# Designing a minibinder against acetolactate synthase small subunit

The target is a bacterial acetolactate synthase small subunit.

Target sequence: MSAARPAPAADPIGTHAISVFVNNKPGVLVRVALVFARRGFNIESLVVSPGVEDRFSRMTITCSGRRDDLVQVVKQVAKLIDVVHAIDHTRA

Starting binder: NEEEKVREAVLENIAILRKEASKKEQIKVIRQFIPMLENKQQIGILWDYKKVTDEERQVQLKTFKEVLEEIESQ

Predicted complex (target, then binder):
Amino acid sequence: MSAARPAPAADPIGTHAISVFVNNKPGVLVRVALVFARRGFNIESLVVSPGVEDRFSRMTITCSGRRDDLVQVVKQVAKLIDVVHAIDHTRA
Amino acid sequence: NEEEKVREAVLENIAILRKEASKKEQIKVIRQFIPMLENKQQIGILWDYKKVTDEERQVQLKTFKEVLEEIESQ
Repeated sequence: MSAARPAPAADPIGTHAISVFVNNKPGVLVRVALVFARRGFNIESLVVSPGVEDRFSRMTITCSGRRDDLVQVVKQVAKLIDVVHAIDHTRA
Repeated sequence: NEEEKVREAVLENIAILRKEASKKEQIKVIRQFIPMLENKQQIGILWDYKKVTDEERQVQLKTFKEVLEEIESQ
């Protein structure tokens, strides 16, 4: 049975927001950016601010791309050294 | 001085990028940062957890452009 698609359910290009909580270490910035670059994902903004404790920072990233691709980017970022966690805020 | 510290922080990140990425990937990453810095974004490492000044951001931008030119000329 082939049902008519209710809204465009294809995964269109959209704007997404990610929060990445990191240890303040040399290289974390470029390693995060490298994950995006390897997947051809465009970062529109990247802002770093102090975390609650001074040894931590929060990267707030906006980007454009397909949501399924973003899910993979978030998973890869979360695996990086010095990344505590990464949160996709697009659904929040 | 502060400008030297900002330059050194950029170069330290570049050294890590050189160890972990191909030349093509290095160019891609650096080319993402340049327009962010031109658009006054705070992308740098806060070496004392403070925002970088406009002067410090210009040092970041100059340093990334110099590295990009070096890589592309190789």

All structures and binding outcomes here are computed predictions, not measurements.

## The target's edge strand

Trial 1. Binder M36 rests on target I43 and L46, while binder G44 only grazes target V48. What does M36L/G44L do?

Prediction: The pair strengthens binding and is carried forward. L36 lies against target I43 and S45, and binder L44 reaches target L46. The added nonpolar surface probably outweighs a lost backbone hydrogen bond from binder Q42 to target V48.

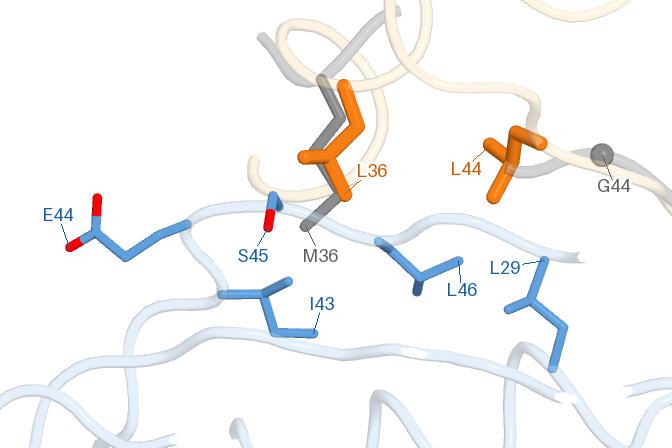
M36L/G44L near target L29 and I43 to L46, with old side chains gray, new ones orange and target residues blue. Each close-up shows one of several predicted models, with close polar atoms joined by dashes; the description keeps to bonds found in a majority of the models.

## The target's helix and its flanks

Trial 2. Binder L17 sits on target V30, and binder L46 brushes target L29. How does L17A/L46E fare?

Prediction: It weakens binding and is dropped. A17 hardly reaches V30, E46 finds no lasting partner, and binder F33 also loses V30. The nonpolar cover over the target's helix seems to thin.

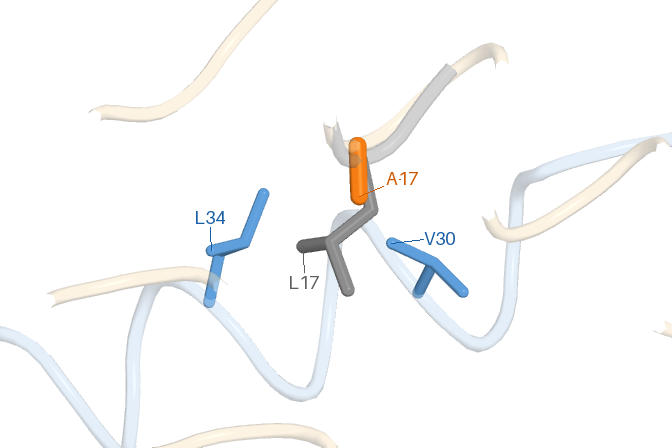
L17A beside target V30 and L34.

Trial 3. Binder I16 meets target P26 and G27, A21 meets target L34, and binder I43 and I45 skim the target's edge strand. What follows from I16L/A21Y/I43W/I45Y?

Prediction: Binding is much weaker. Y21 adds target R38 and Y45 settles on target V48, but L16 loosens and binder E20 loses its packing against target R31 and its backbone bond to R38. The bulky rings may displace their neighbors.

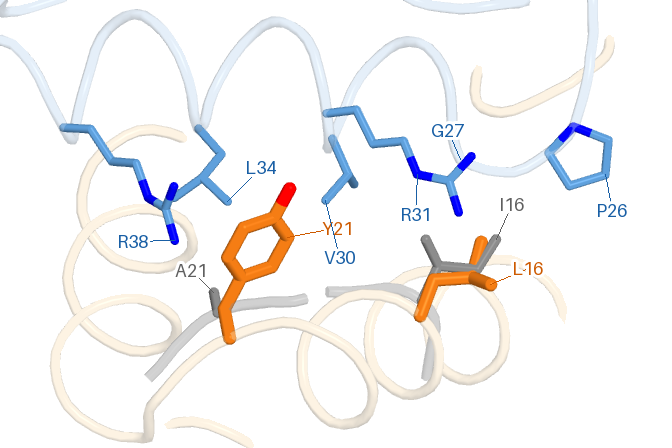
I16L/A21Y with target P26, G27, V30, R31, L34 and R38.

Trial 4. Binder E20 forms a salt bridge with target R31, K28 bonds to target A37's backbone, Q32 bonds to target F41's backbone, and K50 is free. Does E20G/K28L/Q32Y/K50R help?

Prediction: It is strongly unfavorable. Y32 keeps its bond and spreads onto target A33 and A37, but the R31 bridge and the A37 bond vanish. Those losses may be responsible, along with glycine's tendency to loosen helices.

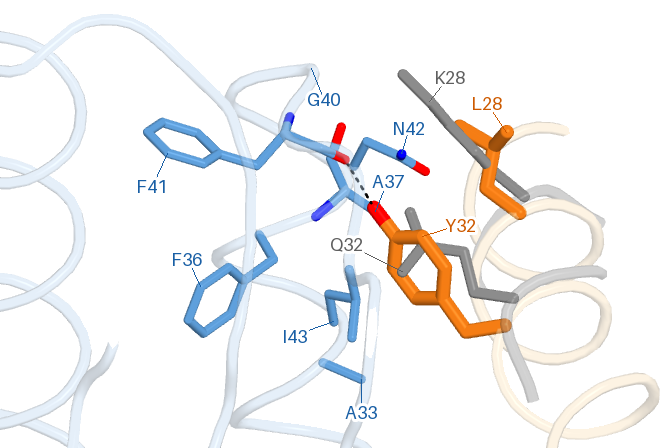
Q32Y/K28L near target A33, A37, F41 and I43.

Trial 5. Binder L17, A21, K28 and Q42 touch target V30, L34, A37 and S45, respectively. What about L17W/A21D/K28R/Q42I?

Prediction: The set is very harmful, and the binder cannot be placed reliably. Crowding at V30 or a charge beside nonpolar L34 could be the cause.

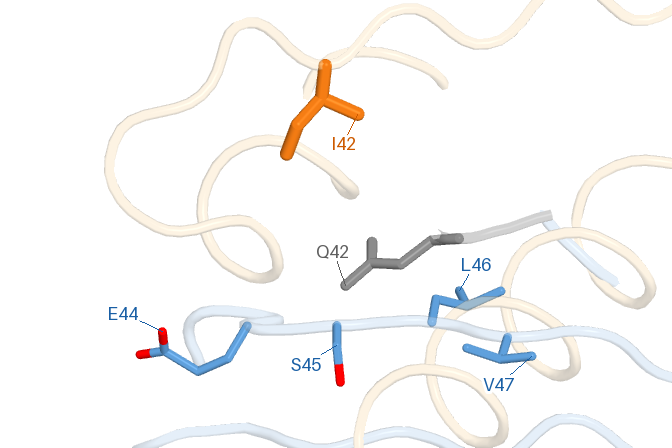
Q42I, overlaid on the earlier design's pose, near target E44 to V47.

Trial 6. Binder L17 and F33 share target V30, E20 pairs with target R31, and I45 lightly meets target L29 and V48. How does L17R/E20Q/F33W/I45L compare?

Prediction: Binding weakens sharply, with no trustworthy arrangement of the complex. Charge and extra bulk around V30 are plausible culprits.

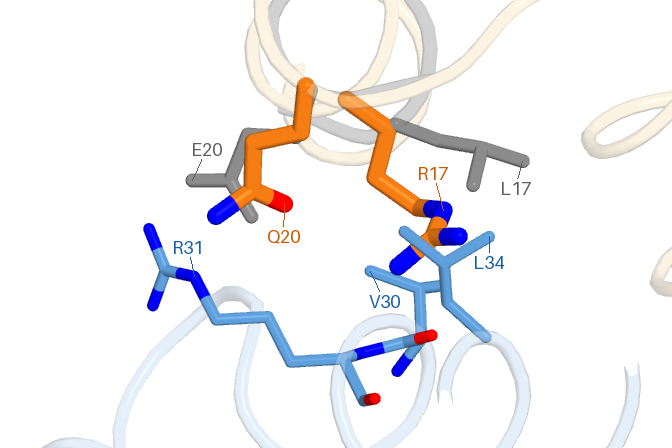
E20Q/L17R, overlaid on the earlier design's pose, by target V30, R31 and L34.

Trial 7. Binder I16 covers target P26 and G27, K28 holds target A37, V29 lies on target A33 and L34, and I45 is loosely engaged. What comes of I16V/K28R/V29P/I45V?

Prediction: The combination is unfavorable. V16 shifts toward target V30 and R31, R28 lacks the bond to A37, and binder E25 no longer rests on target L34 and R38. Proline may distort the binder's second helix.

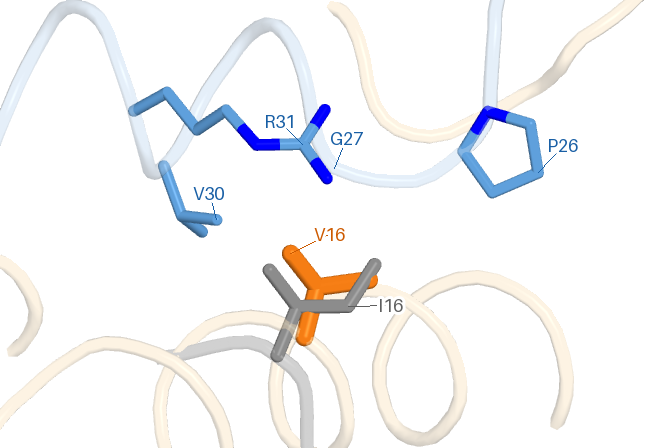
I16V among target P26, G27, V30 and R31.

Trial 8. Binder R31 and D48 make no lasting contact with the target. Does R31K/D48P matter?

Prediction: It is harmless but brings no gain, so it is not kept. K31 stays free and P48 just grazes target N24, which suggests that neither site bears much load.

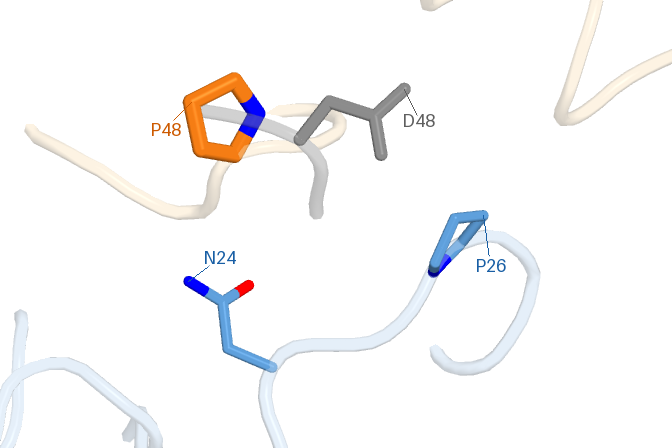
D48P near target N24 and P26.

Trial 9. Binder L17 touches target V30, and K28 bonds to target A37. What happens with two aromatics, L17W/K28Y?

Prediction: They greatly weaken binding, leaving the binder's position uncertain. Both designs with W17 behave this way, hinting at limited room, although both also replace K28.

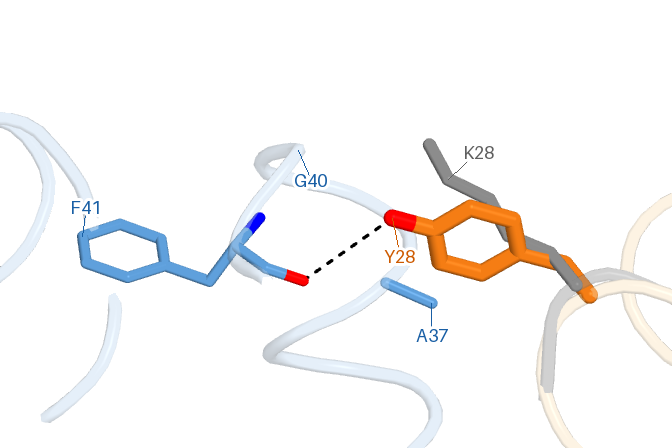
K28Y near target A37, G40 and F41.

Trial 10. Binder L17 meets target V30, and F33 spans target L29, V30 and A33. What is the effect of L17A/F33D?

Prediction: It is very harmful, and no dependable complex emerges. A17 still allowed docking in trial 2, so suspicion falls on aspartate, which is costly to bury against nonpolar residues.

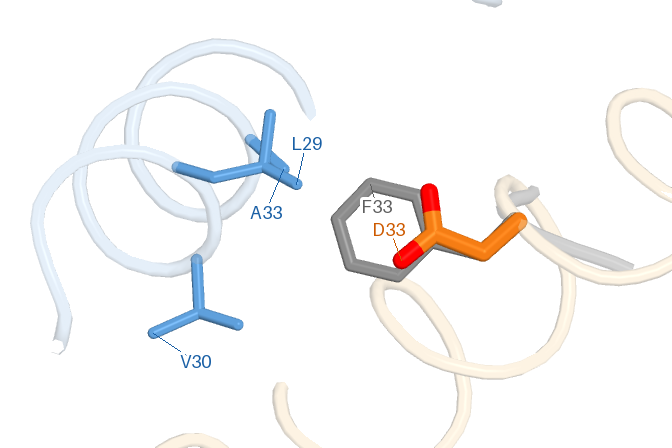
F33D, overlaid on the earlier design's pose, facing target L29, V30 and A33.

Trial 11. Binder N13 bonds to target G27's backbone, E20 and E25 pair with target R31 and R38, and L46 brushes target L29. Where does N13D/E20T/E25M/L46M lead?

Prediction: It weakens binding. D13 preserves the G27 bond, M46 is unengaged, and M25 lies on target A37 and R38. Both salt bridges disappear, the likeliest cost.

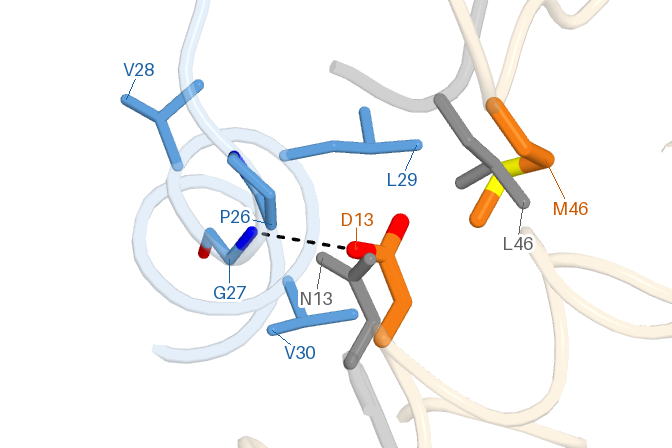
N13D/L46M near target P26 to V30.

Trial 12. Binder E12 touches target P26, E25 meets target L34 and R38, V29 sits on target A33 and L34, and K50 is free. How does E12L/E25D/V29F/K50R do?

Prediction: It is highly unfavorable. L12 scarcely reaches P26, and the shorter D25 keeps the R38 bridge but loses L34. F29 extends to target V30 while binder F33 loses it, suggesting that the rings compete for space.

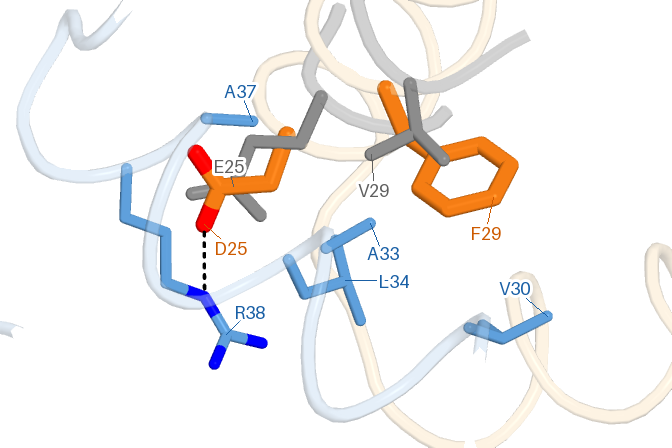
V29F/E25D against target V30, A33, L34, A37 and R38.

## The binder's loop and the target's arginines

Trial 13. Binder I45, L46 and W47 only skim the target around N24 to L29, and binder Y49 has no steady partner. What does I45L/L46G/W47Y/Y49W bring?

Prediction: It is favorable and becomes the best design so far. The backbones of G46 and Y47 hydrogen-bond to target N24, W49 rests on target P50, and binder L44 gains target N24, S57 and M59. Glycine's flexibility may let the loop settle closer, though no mutation is tested alone.

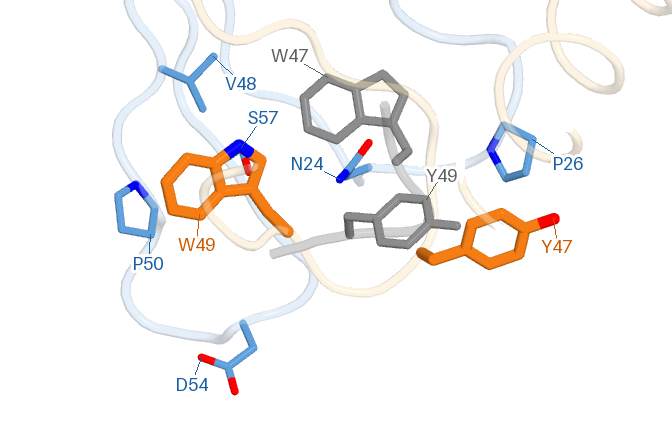
W47Y/Y49W, with the old binder overlaid on the new pose, near target N24, P26, V48, P50, D54 and S57.

Trial 14. Binder E12 touches target P26, E20 and E25 bridge to target R31 and R38, and binder I43 meets target L29. What results from E12S/E20Q/E25D/I43V?

Prediction: The set is harmful. V43 and D25 keep their main partners, but S12 lets go and Q20 offers R31 only a neutral hydrogen bond. The missing charge probably matters, as may binder L44's loss of target N24 and S57.

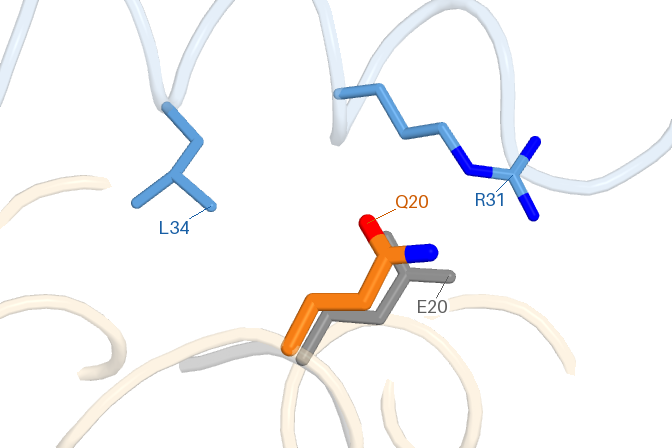
E20Q beside target R31 and L34.

Trial 15. Binder Q41 bonds to target L46's backbone, L44 nestles among target N24, L29, V48, S57 and M59, W49 covers target P50, and V59 is free. What about Q41G/L44G/W49P/V59I?

Prediction: It weakens binding. G41, G44 and P49 make only glancing contacts, and binder G46 loses its bond to N24. Removing these side chains probably unseats the loop.

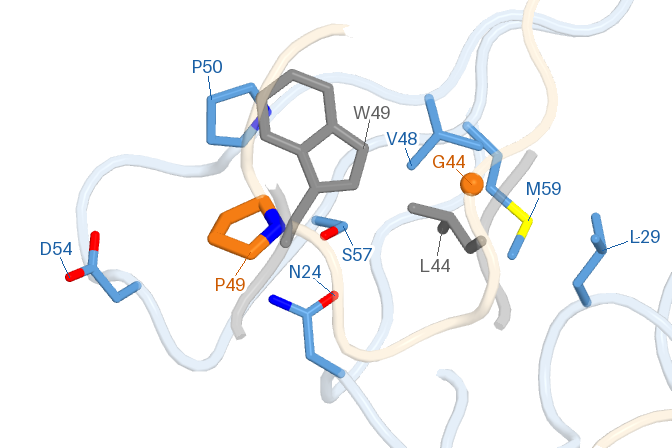
L44G/W49P near target N24, L29, V48, P50, S57 and M59.

## The nonpolar center and the rim

Trial 16. Binder F33 lies across target L29, V30 and A33, while binder E3, P35 and E69 have no lasting target contacts. How does E3R/F33L/P35R/E69A fare?

Prediction: It strengthens binding and is carried forward. L33 retains only L29, R35 brushes target N42 and I43, and binder L36 gains target L46, while binder Q32 loses its bond to target F41. The contacts do not clearly explain the gain; removing a helical proline may help.

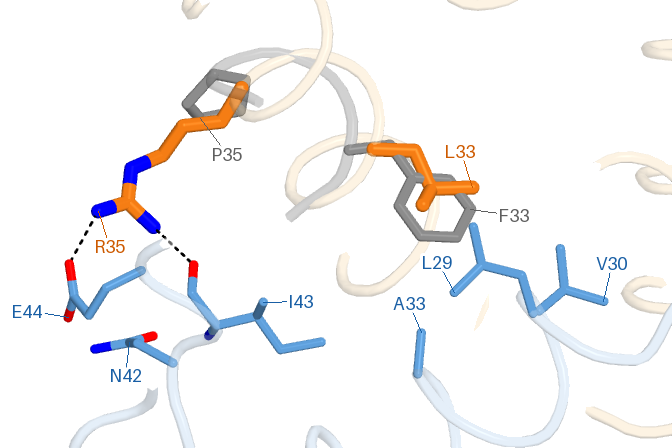
F33L/P35R near target L29, V30, A33 and N42 to E44.

Trial 17. Binder K5 is unengaged, and Y47 bonds through its backbone to target N24. What does K5R/Y47Q change?

Prediction: It is about neutral and is not kept. Q47 only grazes N24, and binder L44 and G46 also lose their hold there, while W49 gains target S49. These N24 contacts may therefore be replaceable.

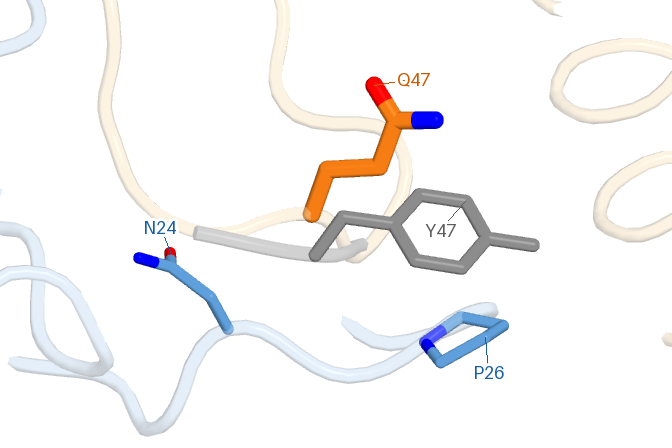
Y47Q near target N24 and P26.

## What this target wants

The best design overall comes from trial 16 and includes the mutations of trials 1 and 13. It is predicted to bind far more strongly than the start, with a confidently modelled interface.

Final binder: NEREKVREAVLENIAILRKEASKKEQIKVIRQLIRLLENKQQILLGYDWKKVTDEERQVQLKTFKEVLAEIESQ

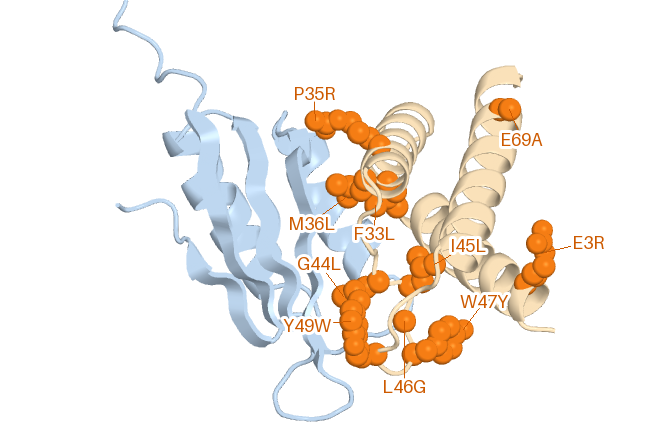
The final complex, with the target pale blue, the binder pale orange and side chains that differ from the start as orange spheres.

The predictions favor modest nonpolar side chains along the target's P26 to L34 stretch: binder I16, L17, A21, V29 and L33. At the rim, they favor glutamates at binder 20 and 25, facing target R31 and R38. Binder N13, K28, Q32 and Q41 supply hydrogen bonds to the target's backbone.

On the target's strands, they favor leucines at binder 36 and 44, with a loop carrying G46 and placing W49 on target P50. Binder 5, 31, 47 and 48 appear more tolerant.

Mutations always come in groups, so single-site lessons remain inferences. The predictions argue against burying charge at binder 17 or 33, putting large rings at 17, 21 or 29, placing proline at 29, neutralizing the rim glutamates, or trimming the loop's anchoring side chains.